# Fitting a nanobody to the polar face of a histidine phosphatase

Acids and amides are awkward things to cover. They are comfortable in water, and a binder that buries them has to replace the hydrogen bonds it takes away. This site, on a histidine phosphatase family protein from Actinomycetota, is rich in both, with only scattered hydrophobic side chains among them.

Target sequence: MIYLIRHASAGDRYRWDGDDVDRPLDDRGQQQAADLAEALGGQPITQVLSSRAVRCQETVGQLANQLGLTIGVEPDLFEGAHQSATALVKNLAVDQNHQVVLCSHGDVIPEVLRDLIMGGLKISGGRGCAKASLWALSPTKGQLIAGHYYATAAEFQV

Starting nanobody: QVQLVESGGGLVQAGGSLRLSCAASGRTISDYTMAWFRQAPGKEREFVAAVMVRGITYYADSVKGRFTISRDNAKNTVFLQMNSLKPEDTAVYYCAAKERRGVVFGPSDFDYWGQGTQVTVSS

Numbering runs sequentially along each chain, not by an antibody scheme. Every structure here is a computer prediction, and each verdict on binding comes from scoring the modelled interface, with nothing measured.

In the starting model, the binder's CDR2 loop pairs R54 with target D27, rests I56 on Q30 and lays Y58 across G61, Q62 and N65. Binder Y59 and framework K64 hydrogen-bond to target N65. In CDR3, R101 meets target V54, while V103 makes a backbone hydrogen bond to Q57 and packs against it and its neighbours.

Each mutant is compared with the parent sequence, meaning the best design so far. Its substitutions carry forward only if it improves on that parent.

## 1. Y59→L/V104→L

This pair is predicted to strengthen binding. In CDR3, V104 only grazed target Q57, I71 and V73, whereas the longer leucine packs against Q57 and V73, although binder V103 loses its contact with I71. In CDR2, position 59 keeps its backbone hydrogen bond to target N65. Leucine's reach at 104 is the likelier explanation, but the changes arrive together. Both enter the parent sequence.

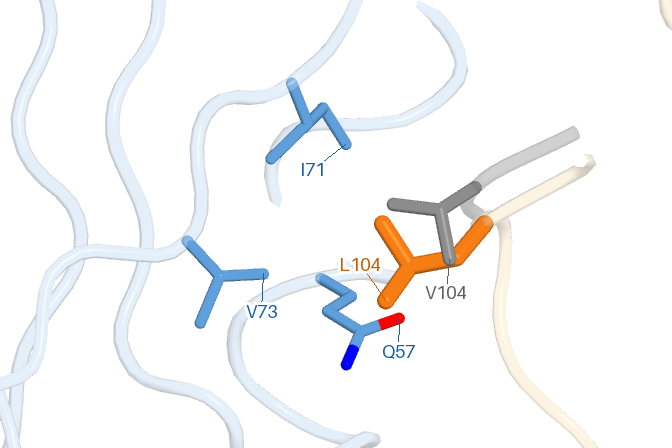
Binder V104→L beside target Q57, I71 and V73, with the old side chain gray, the new one orange and target residues blue. Dashes in these pictures mark polar contacts in a single prediction; the text follows the consensus of the predictions, so the two can differ.

## 2. Y32→L

Predicted binding is stronger with Y32→L, which joins the parent sequence. Neither tyrosine nor leucine at this CDR1 position makes steady contact with the target, so the contacts do not explain the gain.

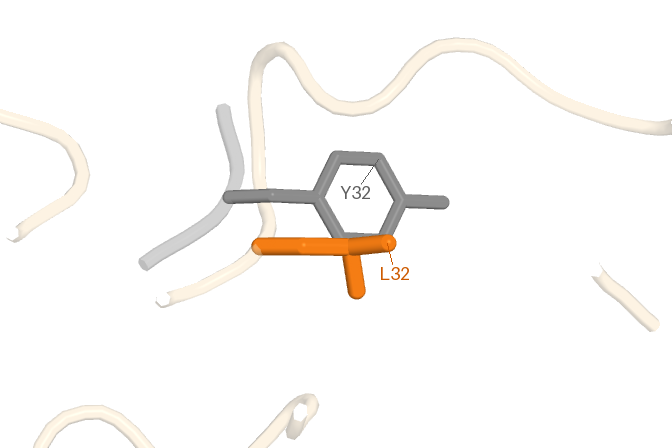
Binder Y32→L, with no target residue near enough to draw.

## 3. V103→I

V103→I is expected to hurt badly. Isoleucine keeps the backbone hydrogen bond to target Q57 and extends its packing to E58, G61 and I71. Elsewhere, binder K64 gains a hydrogen bond to N65, R101 moves from target P24 to V54, and Y58 loses G61. The extra methyl group may nudge the whole nanobody out of place, though these shifts hardly account for so large a drop.

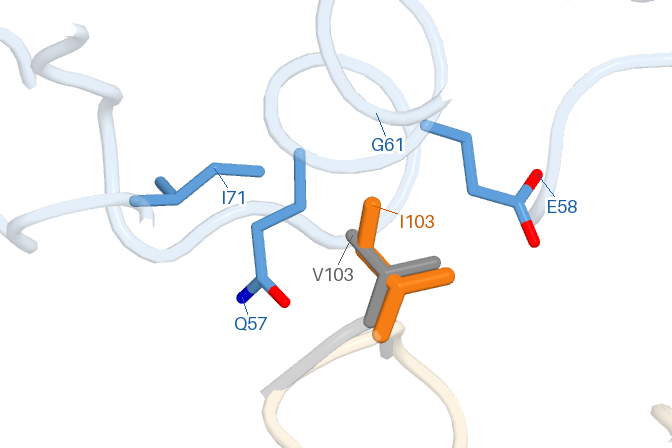
Binder V103→I with target Q57, E58, G61 and I71.

## 4. V103→R

Predicted affinity is far lower with V103→R. Valine sat against target Q57, but arginine yields no reliable bound arrangement. Nearby target E58 might seem a good partner for a positive charge, yet this result and the isoleucine together suggest little room for anything larger than valine.

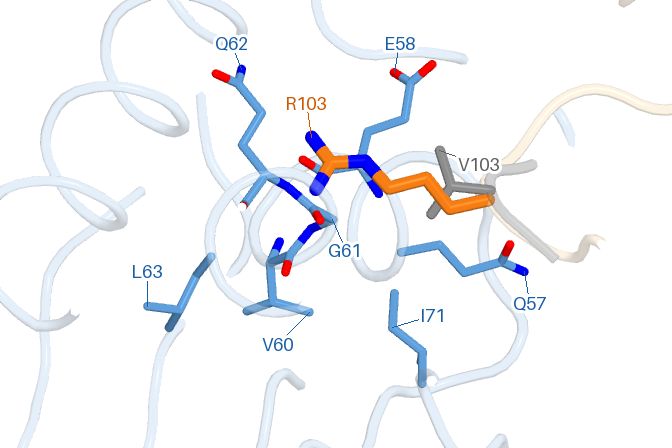
Binder V103→R, overlaid on the parent's pose, among target Q57, E58, V60, G61, Q62, L63 and I71.

## 5. R54→K/I56→L/R101→G

This triple substitution is expected to help. In CDR2, lysine preserves arginine's salt bridge to target D27, and L56 packs against Q62, which isoleucine only brushed. In CDR3, glycine gives up arginine's contact with target P24 and just skims V54. Better packing at 56 or less crowding at 101 could be responsible, but neither is isolated. All three pass into the parent sequence.

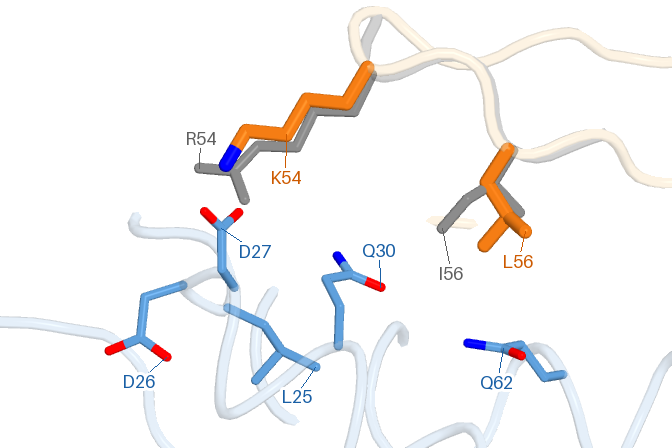
Binder R54→K and I56→L near target L25, D26, D27, Q30 and Q62.

## 6. L59→Y/R100→K/L104→Q

Predicted binding is essentially unchanged, so the parent sequence stays. Tyrosine keeps the backbone bond to target N65. Lysine loses the salt bridge that CDR3's R100 makes with target D22, and Q104 trades leucine's packing on Q57, I71 and V73 for a hydrogen bond to Q57. Meanwhile, binder K54 and L56 pick up contacts with target Q30, and K54 also reaches P24. Gains and losses may be cancelling.

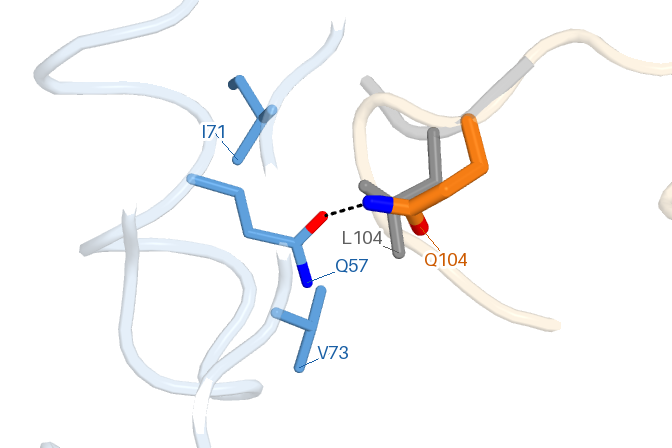
Binder L104→Q beside target Q57, I71 and V73.

## 7. R100→S

R100→S is predicted to weaken binding. Serine is short and uncharged, and the salt bridge to target D22 disappears with no steady contact in its place. That charge pair probably contributes, even if the previous mutant could do without it.

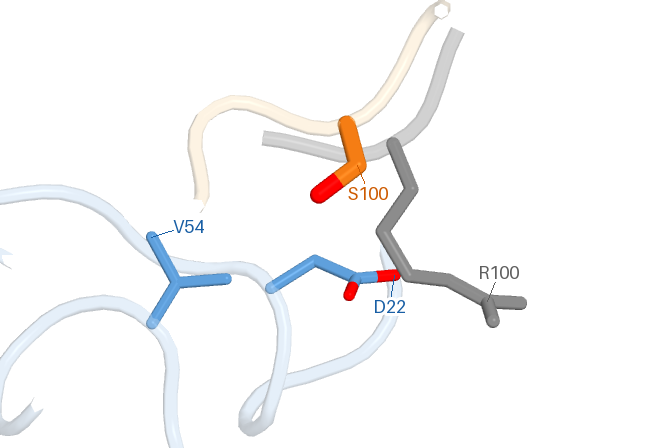
Binder R100→S near target D22 and V54.

## 8. L59→Q

L59→Q leaves predicted affinity about where it was, and leucine is retained. Like tyrosine and leucine, glutamine hydrogen-bonds to target N65 through its backbone. A main-chain contact would explain why such different side chains can serve here.

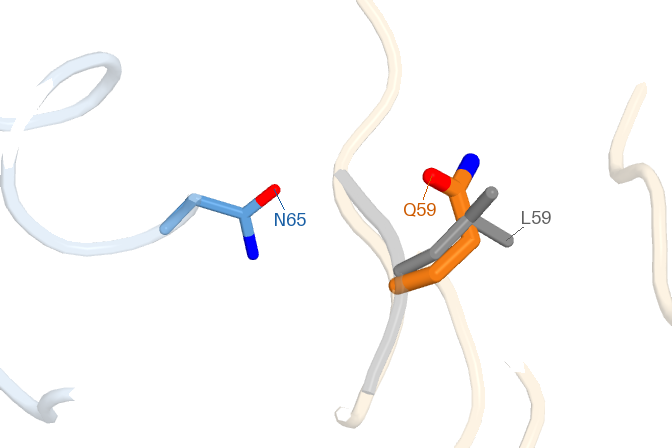
Binder L59→Q beside target N65.

## 9. L56→I/G101→R/L104→P

Predicted binding is much weaker for this combination, and the model cannot place the nanobody with confidence. The mutant restores the starting residues at 56 and 101 and replaces the leucine that covered target Q57, I71 and V73. Proline is a plausible culprit, since it restricts the backbone right beside binder V103, but the reversions may share the blame.

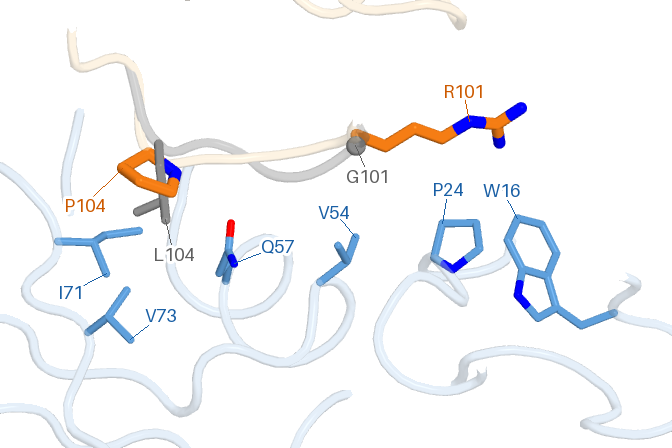
Binder L104→P and G101→R, overlaid on the parent's pose, with target W16, P24, V54, Q57, I71 and V73.

## 10. L104→V

Returning to valine at 104 is inferior by the score. It still packs against target Q57 and I71 but no longer reaches V73. New backbone hydrogen bonds form from V104 to target Q57 and from G102 to target E58, while binder L59 loses its bond to N65. This single reversion supports the idea that leucine's length helped in mutant 1.

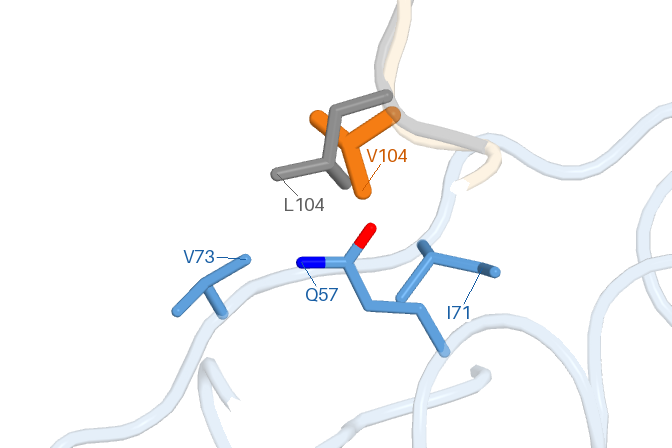
Binder L104→V against target Q57, I71 and V73.

## 11. Y58→N/R100→K

Together, these substitutions are predicted to weaken binding sharply. No dependable pose emerges. In the parent, binder Y58 lies on target G61 and N65, and R100 pairs with D22. Lysine at 100 was tolerated in mutant 6, so suspicion falls mainly on the loss of the aromatic ring.

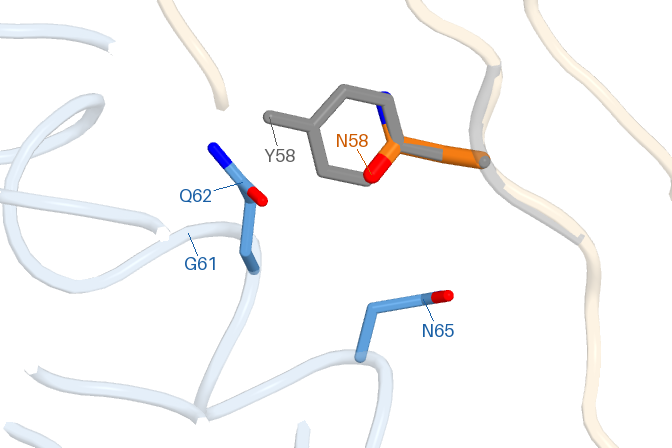
Binder Y58→N, overlaid on the parent's pose, beside target G61, Q62 and N65.

## 12. L59→S/G101→F/L104→T

Predicted affinity falls steeply with this trio, and the binder's placement becomes uncertain. Phenylalanine adds bulk where glycine skimmed target V54, threonine shortens the side chain that reached V73, and serine replaces a residue bonded to N65 through its backbone. The CDR3 changes look more suspect, but their effects cannot be separated.

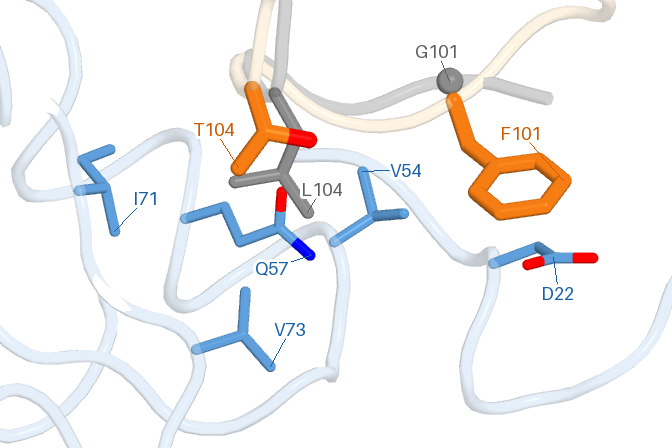
Binder L104→T and G101→F with target D22, V54, Q57, I71 and V73.

## 13. R100→S/G102→Q

This pair is expected to hurt severely. The parent's salt bridge to target D22 is no longer possible, and no convincing complex is found. R100→S alone cost less, which points to an added penalty from glutamine at 102, where CDR3 passes lightly over target V54, Q57 and E58.

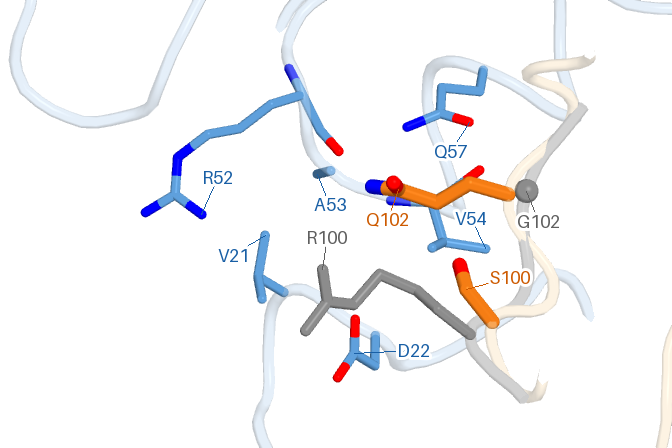
Binder G102→Q and R100→S, overlaid on the parent's pose, near target V21, D22, R52, A53, V54 and Q57.

## 14. Y58→V

Y58→V is far inferior by the score. The tyrosine lay against target G61 and N65, and without it the model finds no secure pose. Having no side chain, G61 leaves an open patch of helix that a flat ring can cover. Valine, like asparagine, is probably too small for the job.

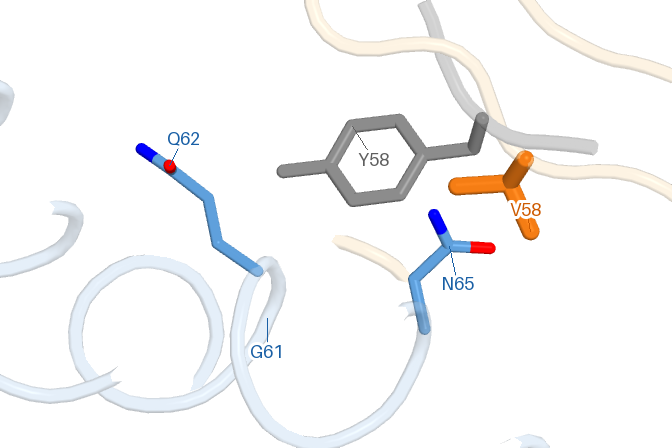
Binder Y58→V beside target G61, Q62 and N65.

## 15. L56→N/G102→K/L104→I

Predicted binding is far weaker with these three, and the docking is unreliable. Asparagine replaces the leucine on target Q62, isoleucine reshapes the side chain on I71 and V73, and lysine adds length and charge where glycine passed V54. Any could contribute, though a side chain at 102 again accompanies a large loss.

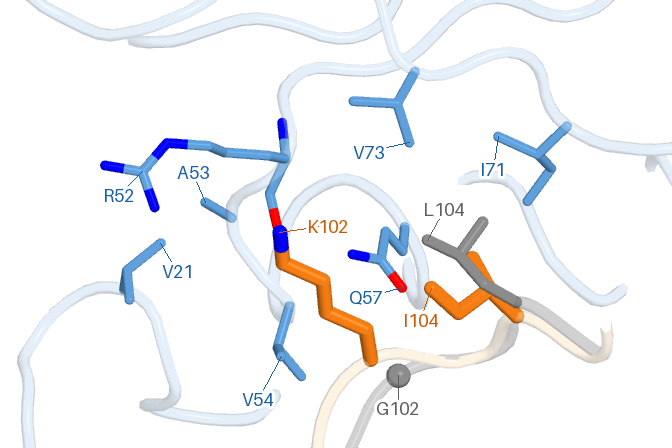
Binder G102→K and L104→I, overlaid on the parent's pose, near target V21, R52, A53, V54, Q57, I71 and V73.

## 16. K54→R/L104→V

Predicted affinity is lower for this double reversion. Arginine keeps the salt bridge to target D27, and binder K64 gains a hydrogen bond to N65, but valine again falls short of target V73. Since L104→V was unfavorable alone, there is no need to blame the arginine.

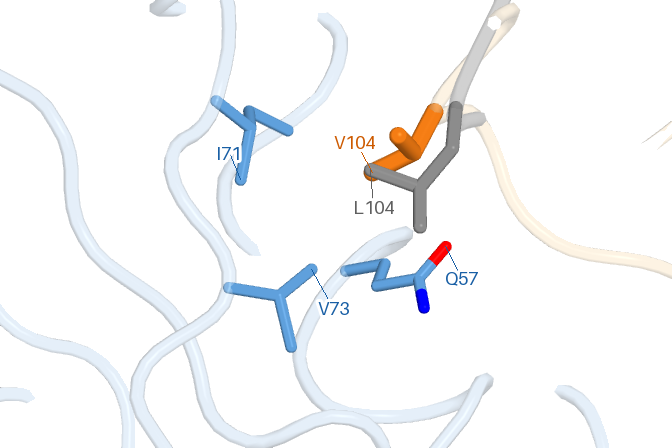
Binder L104→V with target Q57, I71 and V73.

## 17. G102→S

Even the small step from glycine to serine is predicted to weaken binding greatly. G102 only grazed target V54, Q57 and E58, yet the mutant has no trustworthy pose. Glycine may be needed to leave clearance or to adopt a backbone shape that other residues resist. Either would also fit the glutamine and lysine results.

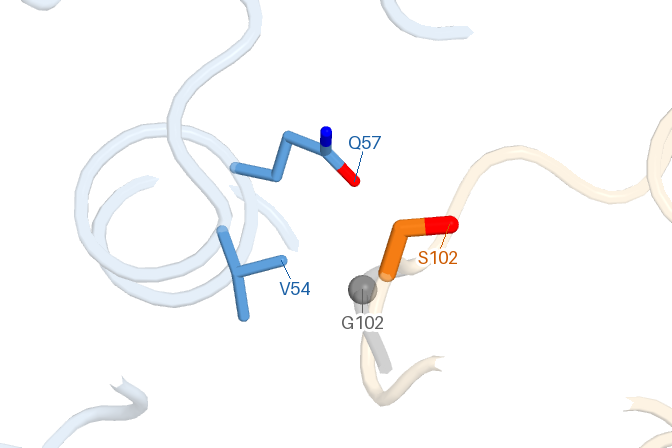
Binder G102→S, overlaid on the parent's pose, next to target V54 and Q57.

## 18. R100→Y

R100→Y is expected to hurt. Tyrosine finds new packing against target V54 but gives up the salt bridge to D22. The ring apparently does not repay the lost charge pair, and arginine stays.

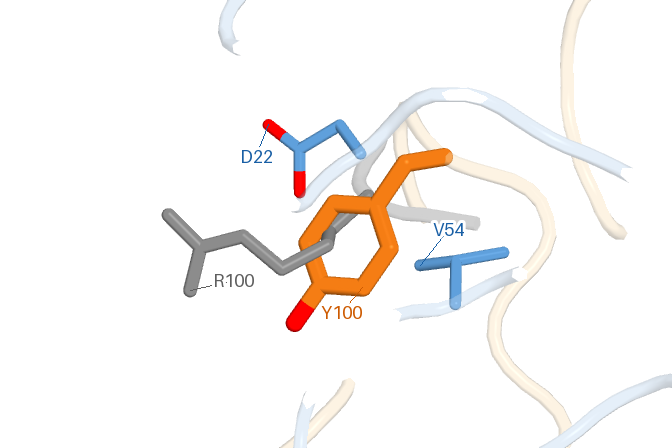
Binder R100→Y near target D22 and V54.

## What this target wants

The best design is mutant 5, which carries Y32→L, R54→K, I56→L, Y59→L, R101→G and V104→L. Its predicted binding is far stronger than the starting nanobody's, although confidence in the modelled interface is only moderate.

Final nanobody: QVQLVESGGGLVQAGGSLRLSCAASGRTISDLTMAWFRQAPGKEREFVAAVMVKGLTYLADSVKGRFTISRDNAKNTVFLQMNSLKPEDTAVYYCAAKERGGVLFGPSDFDYWGQGTQVTVSS

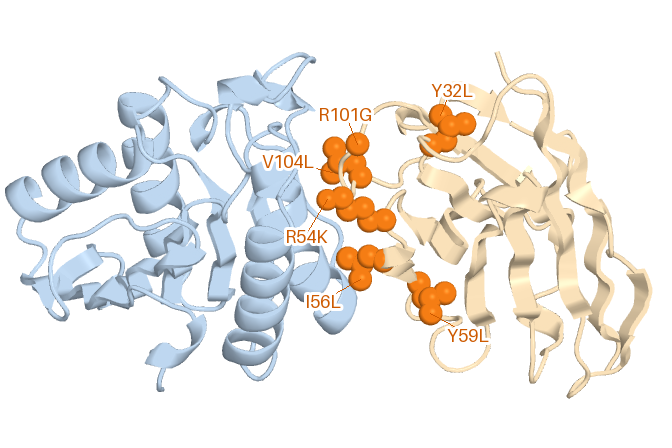
The whole final complex, with the target pale blue, the binder pale orange and the side chains that differ from the start shown as orange spheres.

In CDR2, the predictions favor tyrosine at binder 58, lying over target G61 and N65, and a positive side chain at 54 facing target D27. Leucine at 56 packs on target Q62, though it was never tested alone. Position 59 holds target N65 through its backbone and accepts varied side chains, with framework K64 also bonding to N65. Leucine at 32 in CDR1 is favored for reasons the contacts do not reveal.

In CDR3, they favor arginine at 100 for target D22, glycine at 102, and a compact valine at 103, whose backbone bonds to target Q57. Leucine at 104 has the reach to cover target I71 and V73. Glycine at 101 belongs to the best combination, but its own contribution is unresolved.

The changes to avoid, by these predictions, are removing the ring at 58, adding a side chain at 102 and enlarging 103. Shortening 104 to valine or swapping R100 for a neutral residue carries a smaller cost. The modelled site favors charges that meet its aspartates and closely sized side chains between them, and extra contact alone does not make a better design.